The target is a DUF6892 domain-containing protein from Flavobacteriaceae.

Target sequence: MEPITFTDFNFKLAVIQVLMYEKELIKPKFDLYEFVKQHQAREINIEDEGYDFIPEVTAYFENLKIDKNLATEVTEIYQDGGNEIYLELIRFWDGEDAAFDITSAKDAKQFPNLKRVTLFDASPELEDEFKNLGIEVEYL

Starting minibinder sequence: DDRRERYIRSIAKFIRRGLNYLLYKFEEGRRRGESASEALESFISDLIDEHLRLYEIVRRQFPNFNISLEEFSRIFIEELRKELGL

Modelled complex:
């Protein structure tokens, strides 16, 4: 298996949302409560730690290898606060910060069928980067 | 239209994930030895707080939709009924 290489972690998270949670092409589906129950060298307390990134969970997704053959399956990226992926990383994320904002369209070149992105926020430069690749840009 | 429907589905999904956490907390409290009365009282208190907190977040996350409290509460109750099997 040859993995997709990402330069933007938040782009990777948006792709994981599509492939793992919406299309169920990456298995097993990550579940924070199951992950914590099987706990590692330390007890992870969701009530205390769920206001920020939990390091073990972040590492899981940073190290997750996504097969290049799945790139064609991503036809739309739709960022919203209810997406499973965001609440796995910051359980109590309230949407007030840029924690999951995508800041580069460079990784989009690897997704030949990506037609539209709906973003939490984007600079005019980022918007132009997507449009130059032929990808529609919308906002929540 | 279709855009409004997509917003409502996203909001419902957001609510469901908050409710799933509250159910997780309820189950953990019972497992740790809370009485049914104590666990239920905490769950109801959490529901009230979560309803308020989620409405504020949804207003910020979906600024172009401007959902009313009344519509939000109807969606919240609908999702709660689904999670409880009612």
């Amino acid at each position: 298996m040859e993995p997709i290489t990402f330069t933007d972690f938040n782009f990777k998270l948006a792709v994981i949302q599509v492939l793992m949670y919406e299309k169920e092409l990456i298995k097993p589906k990550f579940d924070l409560y199951e992950f914590v129950k099987q706990h590692q060298a330390r007890e992870i307390n969701i009530e205390d730690e769920g206001y920020d990134f939990i390091p073990e969970v972040t590492a899981y997704f940073e190290n997750l290898k996504i097969d290049k053959n799945l790139a064609t399956e991503v036809t739309e990226i739709y960022q919203d606060g209810g997406n499973e992926i965001y609440l796995e990383l910051i359980r109590f994320w309230d949407g007030e910060d840029a924690a999951f904002d995508i800041t580069s369209a460079k990784d989009a070149k690897q997704f030949p069928n990506l037609k539209r992105v709906t973003l939490f926020d984007a600079s005019p430069e980022l918007e132009d980067e997507f449009k130059n690749l032929g990808i529609e840009v919308e906002y929540l | 239209d279709d855009r409004r429907e997509r917003y409502i589905r996203s909001i419902a999904k957001f609510i469901r994930r908050g409710l799933n956490y509250l159910l997780y907390k309820f189950e953990e409290g019972r497992r740790r030895g809370e009485s049914a009365s104590e666990a239920l009282e905490s769950f109801i208190s959490d529901l009230i707080d979560e309803h308020l907190r989620l409405y504020e977040i949804v207003r910020r996350q979906f600024p172009n939709f401007n959902i009313s409290l009344e519509e939000f509460s109807r969606i919240f109750i609908e999702e709660l009924r689904k999670e409880l099997g009612l």

All structures here are computed, and every effect on binding is a prediction that has not been tested by experiment.

Design 1 makes the substitutions R17L/G18E in the binder's first helix, and predicted affinity rises sharply. R17 forms a salt bridge with target E88, but it also holds a positive charge close to target R91. L17 gives up both while keeping the packing against target E84 and L87 and the backbone hydrogen bond to R91. Next door, E18 forms a salt bridge with that same arginine, where glycine had no steady contact. Exchanging repulsion for attraction at target R91 is a plausible reason for the gain, although the two substitutions are not separated here. This becomes the working design.

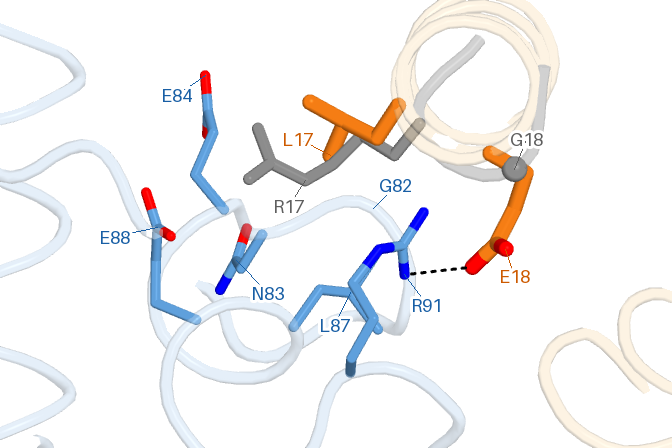
R17L/G18E near target E84, L87, E88 and R91, with old side chains in gray, new ones in orange and target residues in blue. Dashes in these pictures mark polar contacts in a single prediction; a bond that most other predictions lack is treated as absent in the text.

Design 2, R3K/R60E, is predicted to be strongly deleterious. K3 loses the hydrogen bond that R3 makes to the backbone of target Y139. On the second helix, R60 pairs with target D94 and E96, whereas E60 loses those salt bridges and puts a negative charge beside E96. Charge reversal against this acidic loop seems the likelier cause, but either substitution may contribute. Neither is kept.

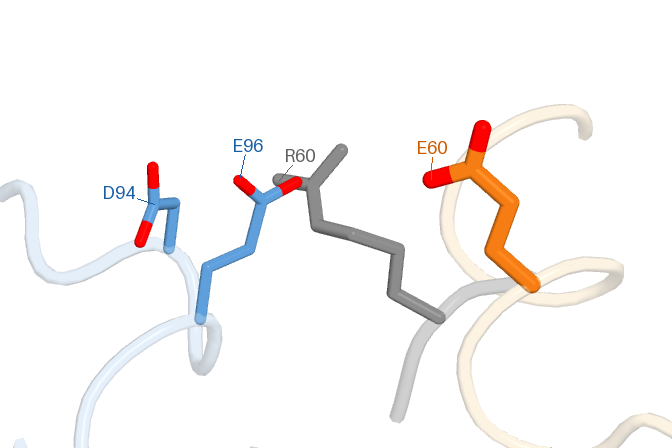
R60E beside target D94 and E96.

With S10L in design 3, the modelled interface deteriorates severely. S10, on the first helix, donates a hydrogen bond to target D80, and the leucine variant cannot be placed reliably on the target. A branched side chain may fit poorly in the space serine occupies, though there is no dependable structure to confirm it. The working design retains S10.

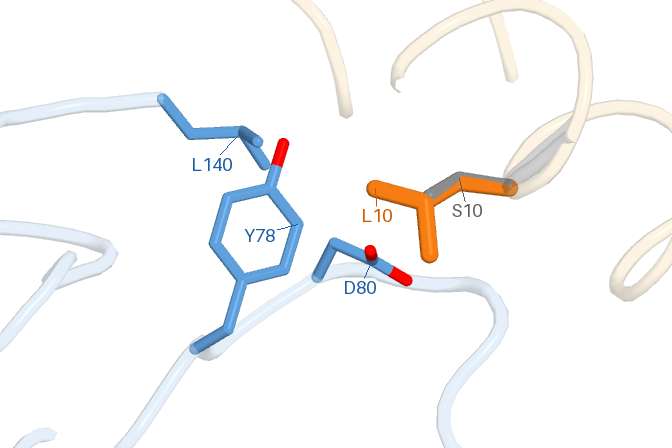
S10L laid onto the earlier design's pose, with target Y78, D80 and L140.

Design 4 combines Y7V/R53E/R60N and is expected to hurt binding badly. In the working design, Y7 only grazes target Y78 and L140, R53 has no steady partner, and R60 engages target D94 and E96. The variant has no well-defined binding mode. Removing two arginines and adding a glutamate could make the second helix a poorer match for the acidic loop, but the share of each substitution is unknown. All three are dropped.

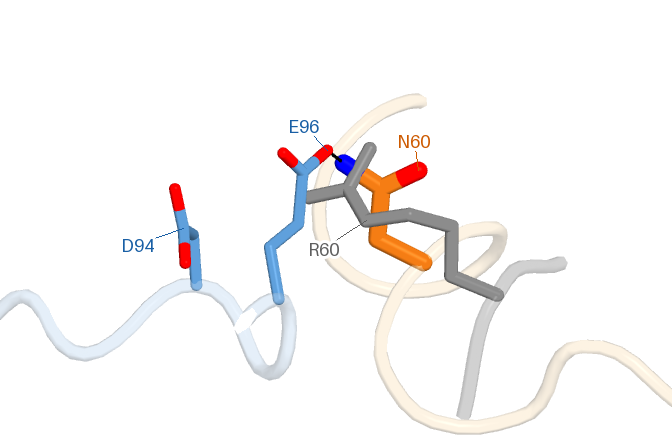
R60N with target D94 and E96.

Design 5 carries E18Q alone, and predicted affinity falls steeply. Glutamine is about the size of glutamate but uncharged, and the salt bridge to target R91 gives way to glancing contact with target L87, R91 and F92. This close comparison suggests that the negative charge at binder position 18 matters, so E18 stays.

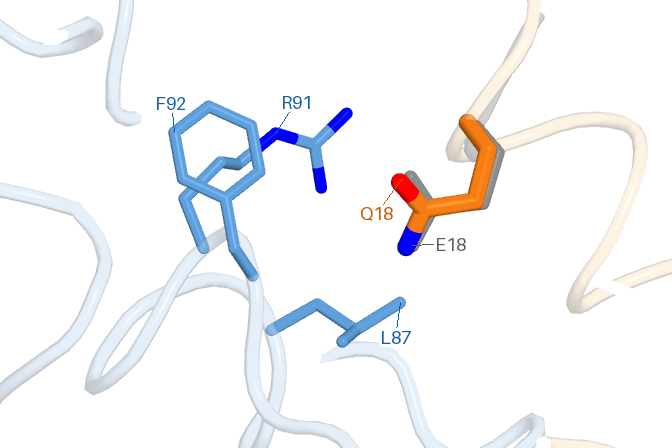
E18Q among target L87, R91 and F92.

For design 6, L17F/R53H/F62Y, the prediction is strongly deleterious. F17 extends the packing of L17 to target E88 and R91, and Y62, in a binder loop, adds hydrogen bonds to target D80 and the G82 backbone. Position 53 has no steady contact before or after. Elsewhere, binder R32 gains a salt bridge with target E43, but K13 stops packing against target G82 and E84, and Y21 loses its hydrogen bond to target E47. The larger ring at 17 may disturb how the first helix sits, although the contacts alone do not explain so large a loss. The combination is set aside.

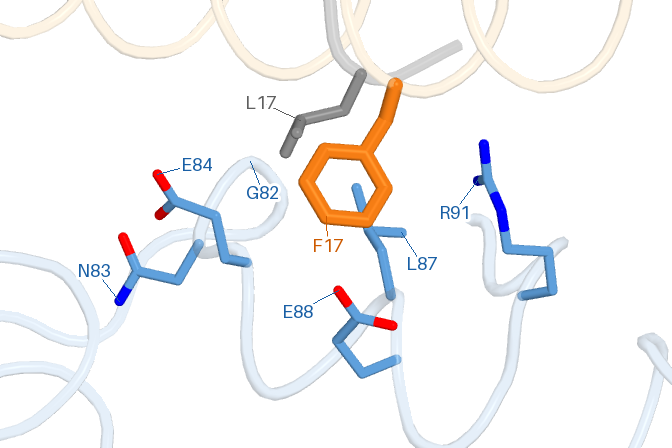
L17F near target E84, L87, E88 and R91.

Design 7 introduces F14I/E28R/Q61V, and the modelled interface deteriorates greatly. Beforehand, F14 rests against target L87, while E28 brushes target K37 and Q61 lightly touches the region around target G81 and W93. No reliable complex emerges afterward. Isoleucine and valine branch close to the backbone and might suit these helical sites poorly, but no single substitution can be blamed. The working design is unchanged.

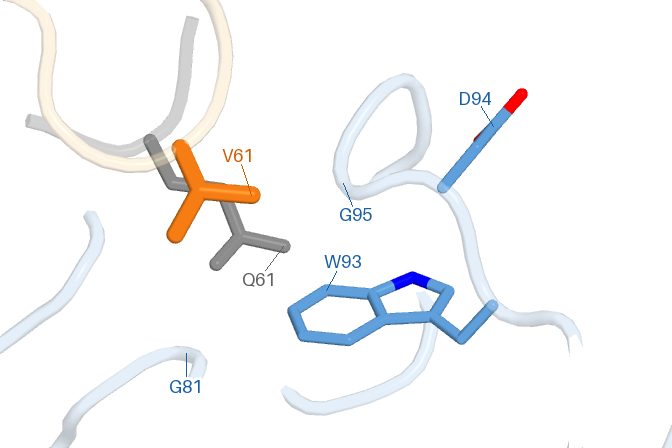
Q61V with target G81, W93, D94 and G95.

E18D/I57N/F62H, design 8, is expected to hurt considerably. The substitutions alter three separate contacts: the salt bridge from E18 to target R91, the packing of I57 against target D94, and that of F62 against target D80 and L140. The variant's placement is uncertain. A shorter acid and two more polar side chains may weaken all three sites at once, and none is carried forward.

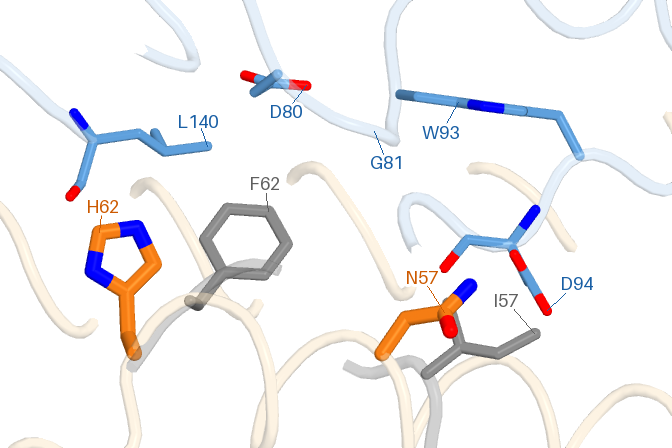
I57N and F62H laid onto the earlier design's pose, with target D80, G81, W93, D94 and L140.

In design 9, L17V/R60H/Q61M, predicted affinity falls by a wide margin. V17 still touches target L87 but loses the packing on E84 and the backbone hydrogen bond to R91. H60 lies against target E96 and hydrogen bonds to the G95 backbone, yet it forms neither of the arginine's salt bridges. M61 packs more fully than glutamine against target G81, W93 and D94, while binder Y24 loses its packing on target I46. The added methionine contact apparently cannot offset the losses, and the set is discarded.

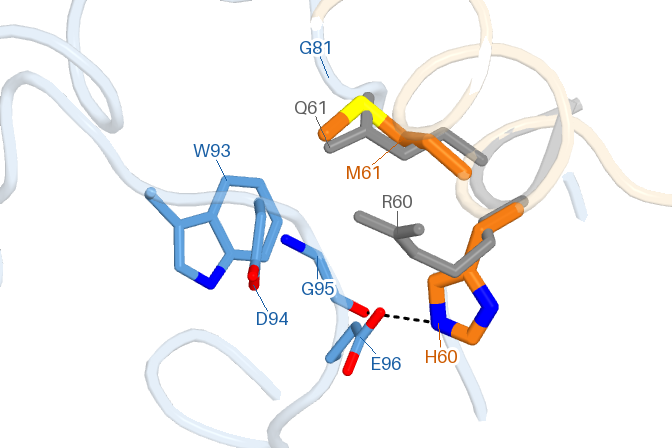
R60H and Q61M beside target G81, W93, D94, G95 and E96.

Design 10 tests R6P/N64Y, which is predicted to be highly deleterious. R6 forms a salt bridge with target E76 and lies against Y78, despite the like charge of target R116 nearby. In the binder's loop, N64 hydrogen bonds to the backbone of target L140. The variant yields no trustworthy pose. Proline cannot supply the salt bridge and may also distort the first helix, though its effect is not separated from that of N64Y. Both original residues remain.

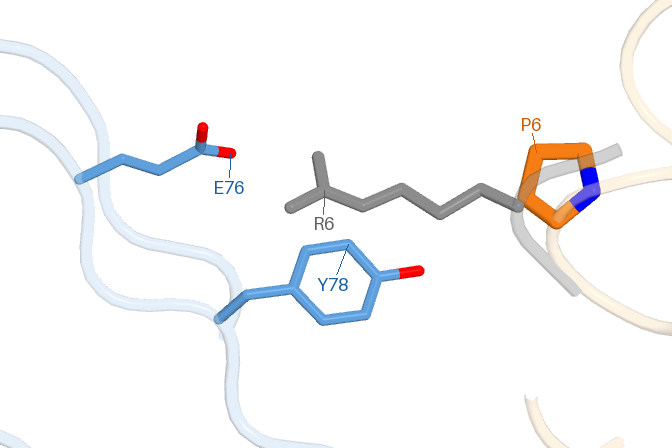
R6P next to target E76 and Y78.

Design 11 isolates E18D, and the modelled interface deteriorates sharply. Aspartate keeps the charge but is one methylene shorter, and it makes only marginal contact with target R91, without the salt bridge. Taken with E18Q, this suggests that position 18 needs both the charge and the reach of glutamate. E18D could also account for much of the loss in design 8. The working design keeps E18.

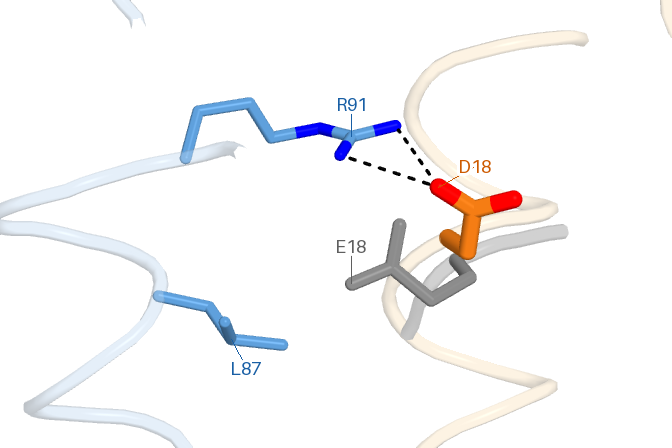
E18D with target L87 and R91.

K13Y, in design 12, is expected to hurt a great deal. K13 sits on the first helix, where it packs against target G82 and E84 and forms a salt bridge with E84. With tyrosine, the binder has no dependable position on the target. A rigid, neutral ring is probably a poor replacement for a flexible cation beside this acid, and the substitution is not adopted.

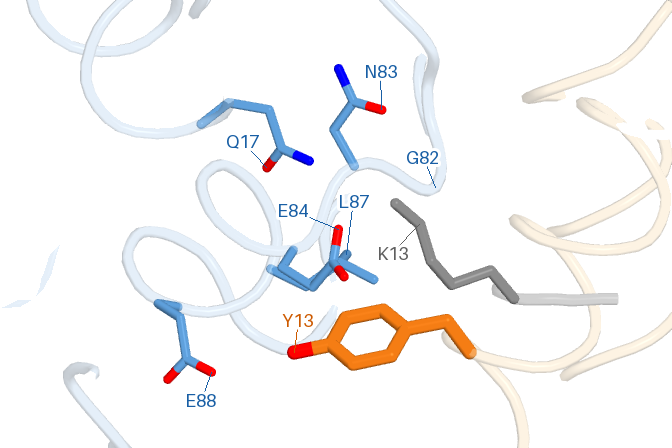
K13Y near target G82, N83, E84 and L87.

Design 13 makes the substitution Y21T, and predicted affinity falls substantially. Y21 spans target Y33, I46, E47, R91 and F92 and hydrogen bonds to E47. The much smaller threonine packs only against target F92, with a new hydrogen bond to R91. Its binder neighbours suffer too: L17 loses its backbone hydrogen bond to target R91, and E18 its salt bridge. The ring therefore seems both to cover a broad patch and to support the interactions around that arginine. Y21 is retained.

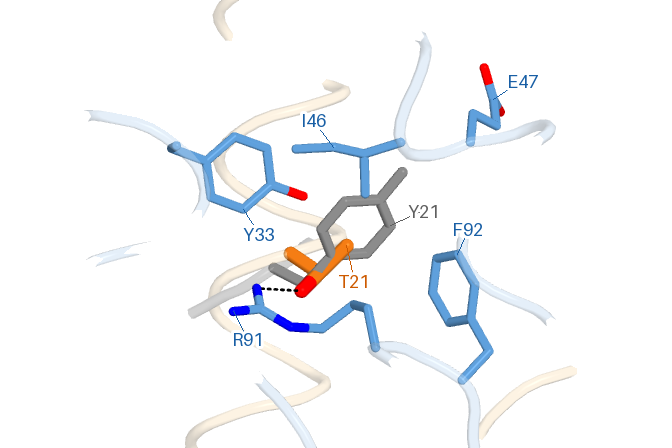
Y21T among target Y33, I46, E47, R91 and F92.

Design 14, Y24I/R60H, is predicted to be severely deleterious. Y24 ordinarily lies against target Y33 and I46, and R60 pairs with target D94 and E96. The new contacts cannot be read because the complex is poorly defined. Isoleucine may lack the ring's reach, and histidine, mostly uncharged at neutral pH, forms no salt bridge here in design 9. Either could matter, and neither is kept.

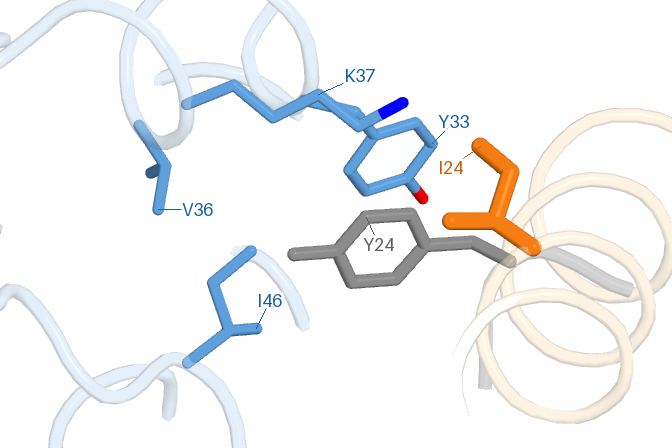
Y24I laid onto the earlier design's pose, with target Y33, V36, K37 and I46.

With F62Y alone in design 15, the modelled interface improves. Tyrosine preserves the ring's packing against target D80 and L140 and adds a hydrogen bond to D80, a likely source of the gain. Binder R32 also picks up a salt bridge with target E43, and binder F14 replaces K13 in packing against target G82. The loss in design 6 thus probably comes from L17F, R53H or the way the substitutions combine. F62Y joins R17L/G18E in the working design.

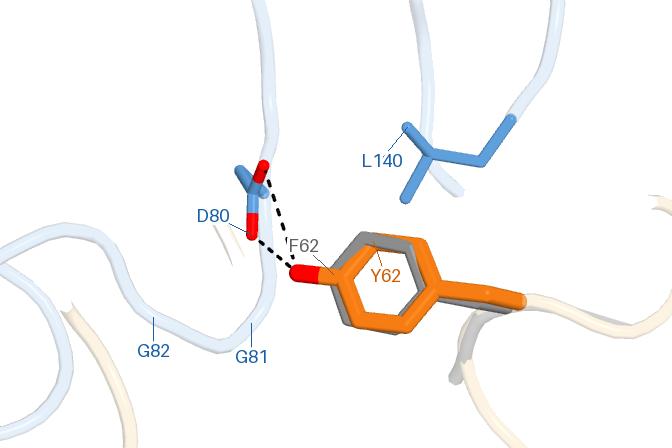
F62Y beside target D80, G81, G82 and L140.

Design 16 adds S10M/F14R/E28N, and predicted affinity rises. M10 trades the serine's hydrogen bond for packing against target D80 and G82. R14 keeps the phenylalanine's contacts with target G82 and L87 and adds hydrogen bonds to the backbone of target G81 and W93. N28 has no steady partner, where E28 only skimmed target K37. Binder R53 gains a hydrogen bond to the target F92 backbone, while Y21 and K25 give up contacts with target E47. Long, flexible side chains may suit this loop surface, which would fit the contrast with S10L, but the credit cannot be divided. All three substitutions are carried forward.

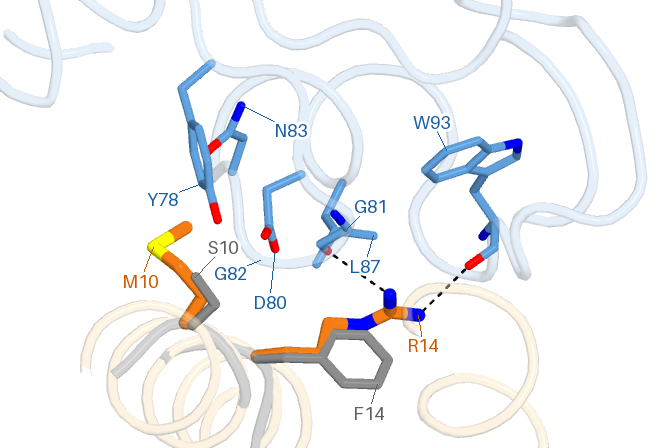
S10M and F14R with target D80, G81, G82, L87 and W93.

The best of the series is design 16, which carries S10M/F14R/R17L/G18E/E28N/F62Y. Its interface is modelled with confidence, and its predicted affinity is far above that of the start.

Final sequence: DDRRERYIRMIAKRIRLELNYLLYKFENGRRRGESASEALESFISDLIDEHLRLYEIVRRQYPNFNISLEEFSRIFIEELRKELGL

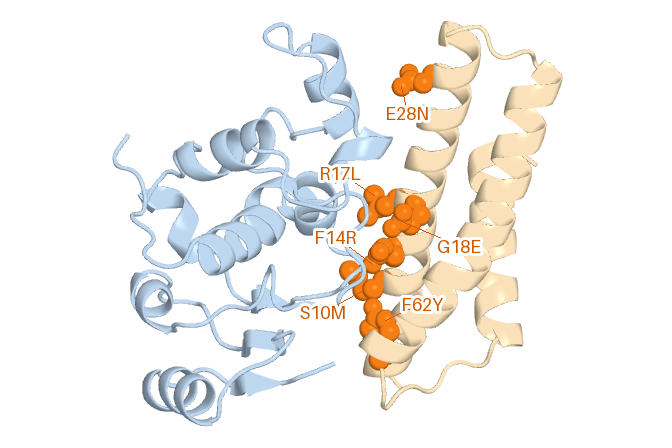
The whole final complex, with the target in pale blue, the binder in pale orange and the side chains that differ from the start as orange spheres.

The predictions favor a binder that meets this largely acidic surface with positive side chains: R6 at target E76, K13 at E84, K25 at E47, R32 at E43, and R60 at the loop bearing D94 and E96. Target R91 calls for the opposite charge, best supplied by glutamate at binder position 18, with leucine beside it at 17. Aromatic rings provide much of the packing, with binder Y21 and Y24 over target Y33 and I46, and binder Y62 both packing against and hydrogen bonding to target D80. Methionine at 10 and arginine at 14 are favored along the target's D80 to G82 loop, although they are assessed only together and with N28.

The clearest things the predictions advise against are a neutral or shorter side chain in place of binder E18, leucine at 10, tyrosine at 13 and a small residue at 21. On the weaker evidence of combined substitutions, they also disfavor replacing R60, putting proline at 6, and exchanging L17 for valine or phenylalanine.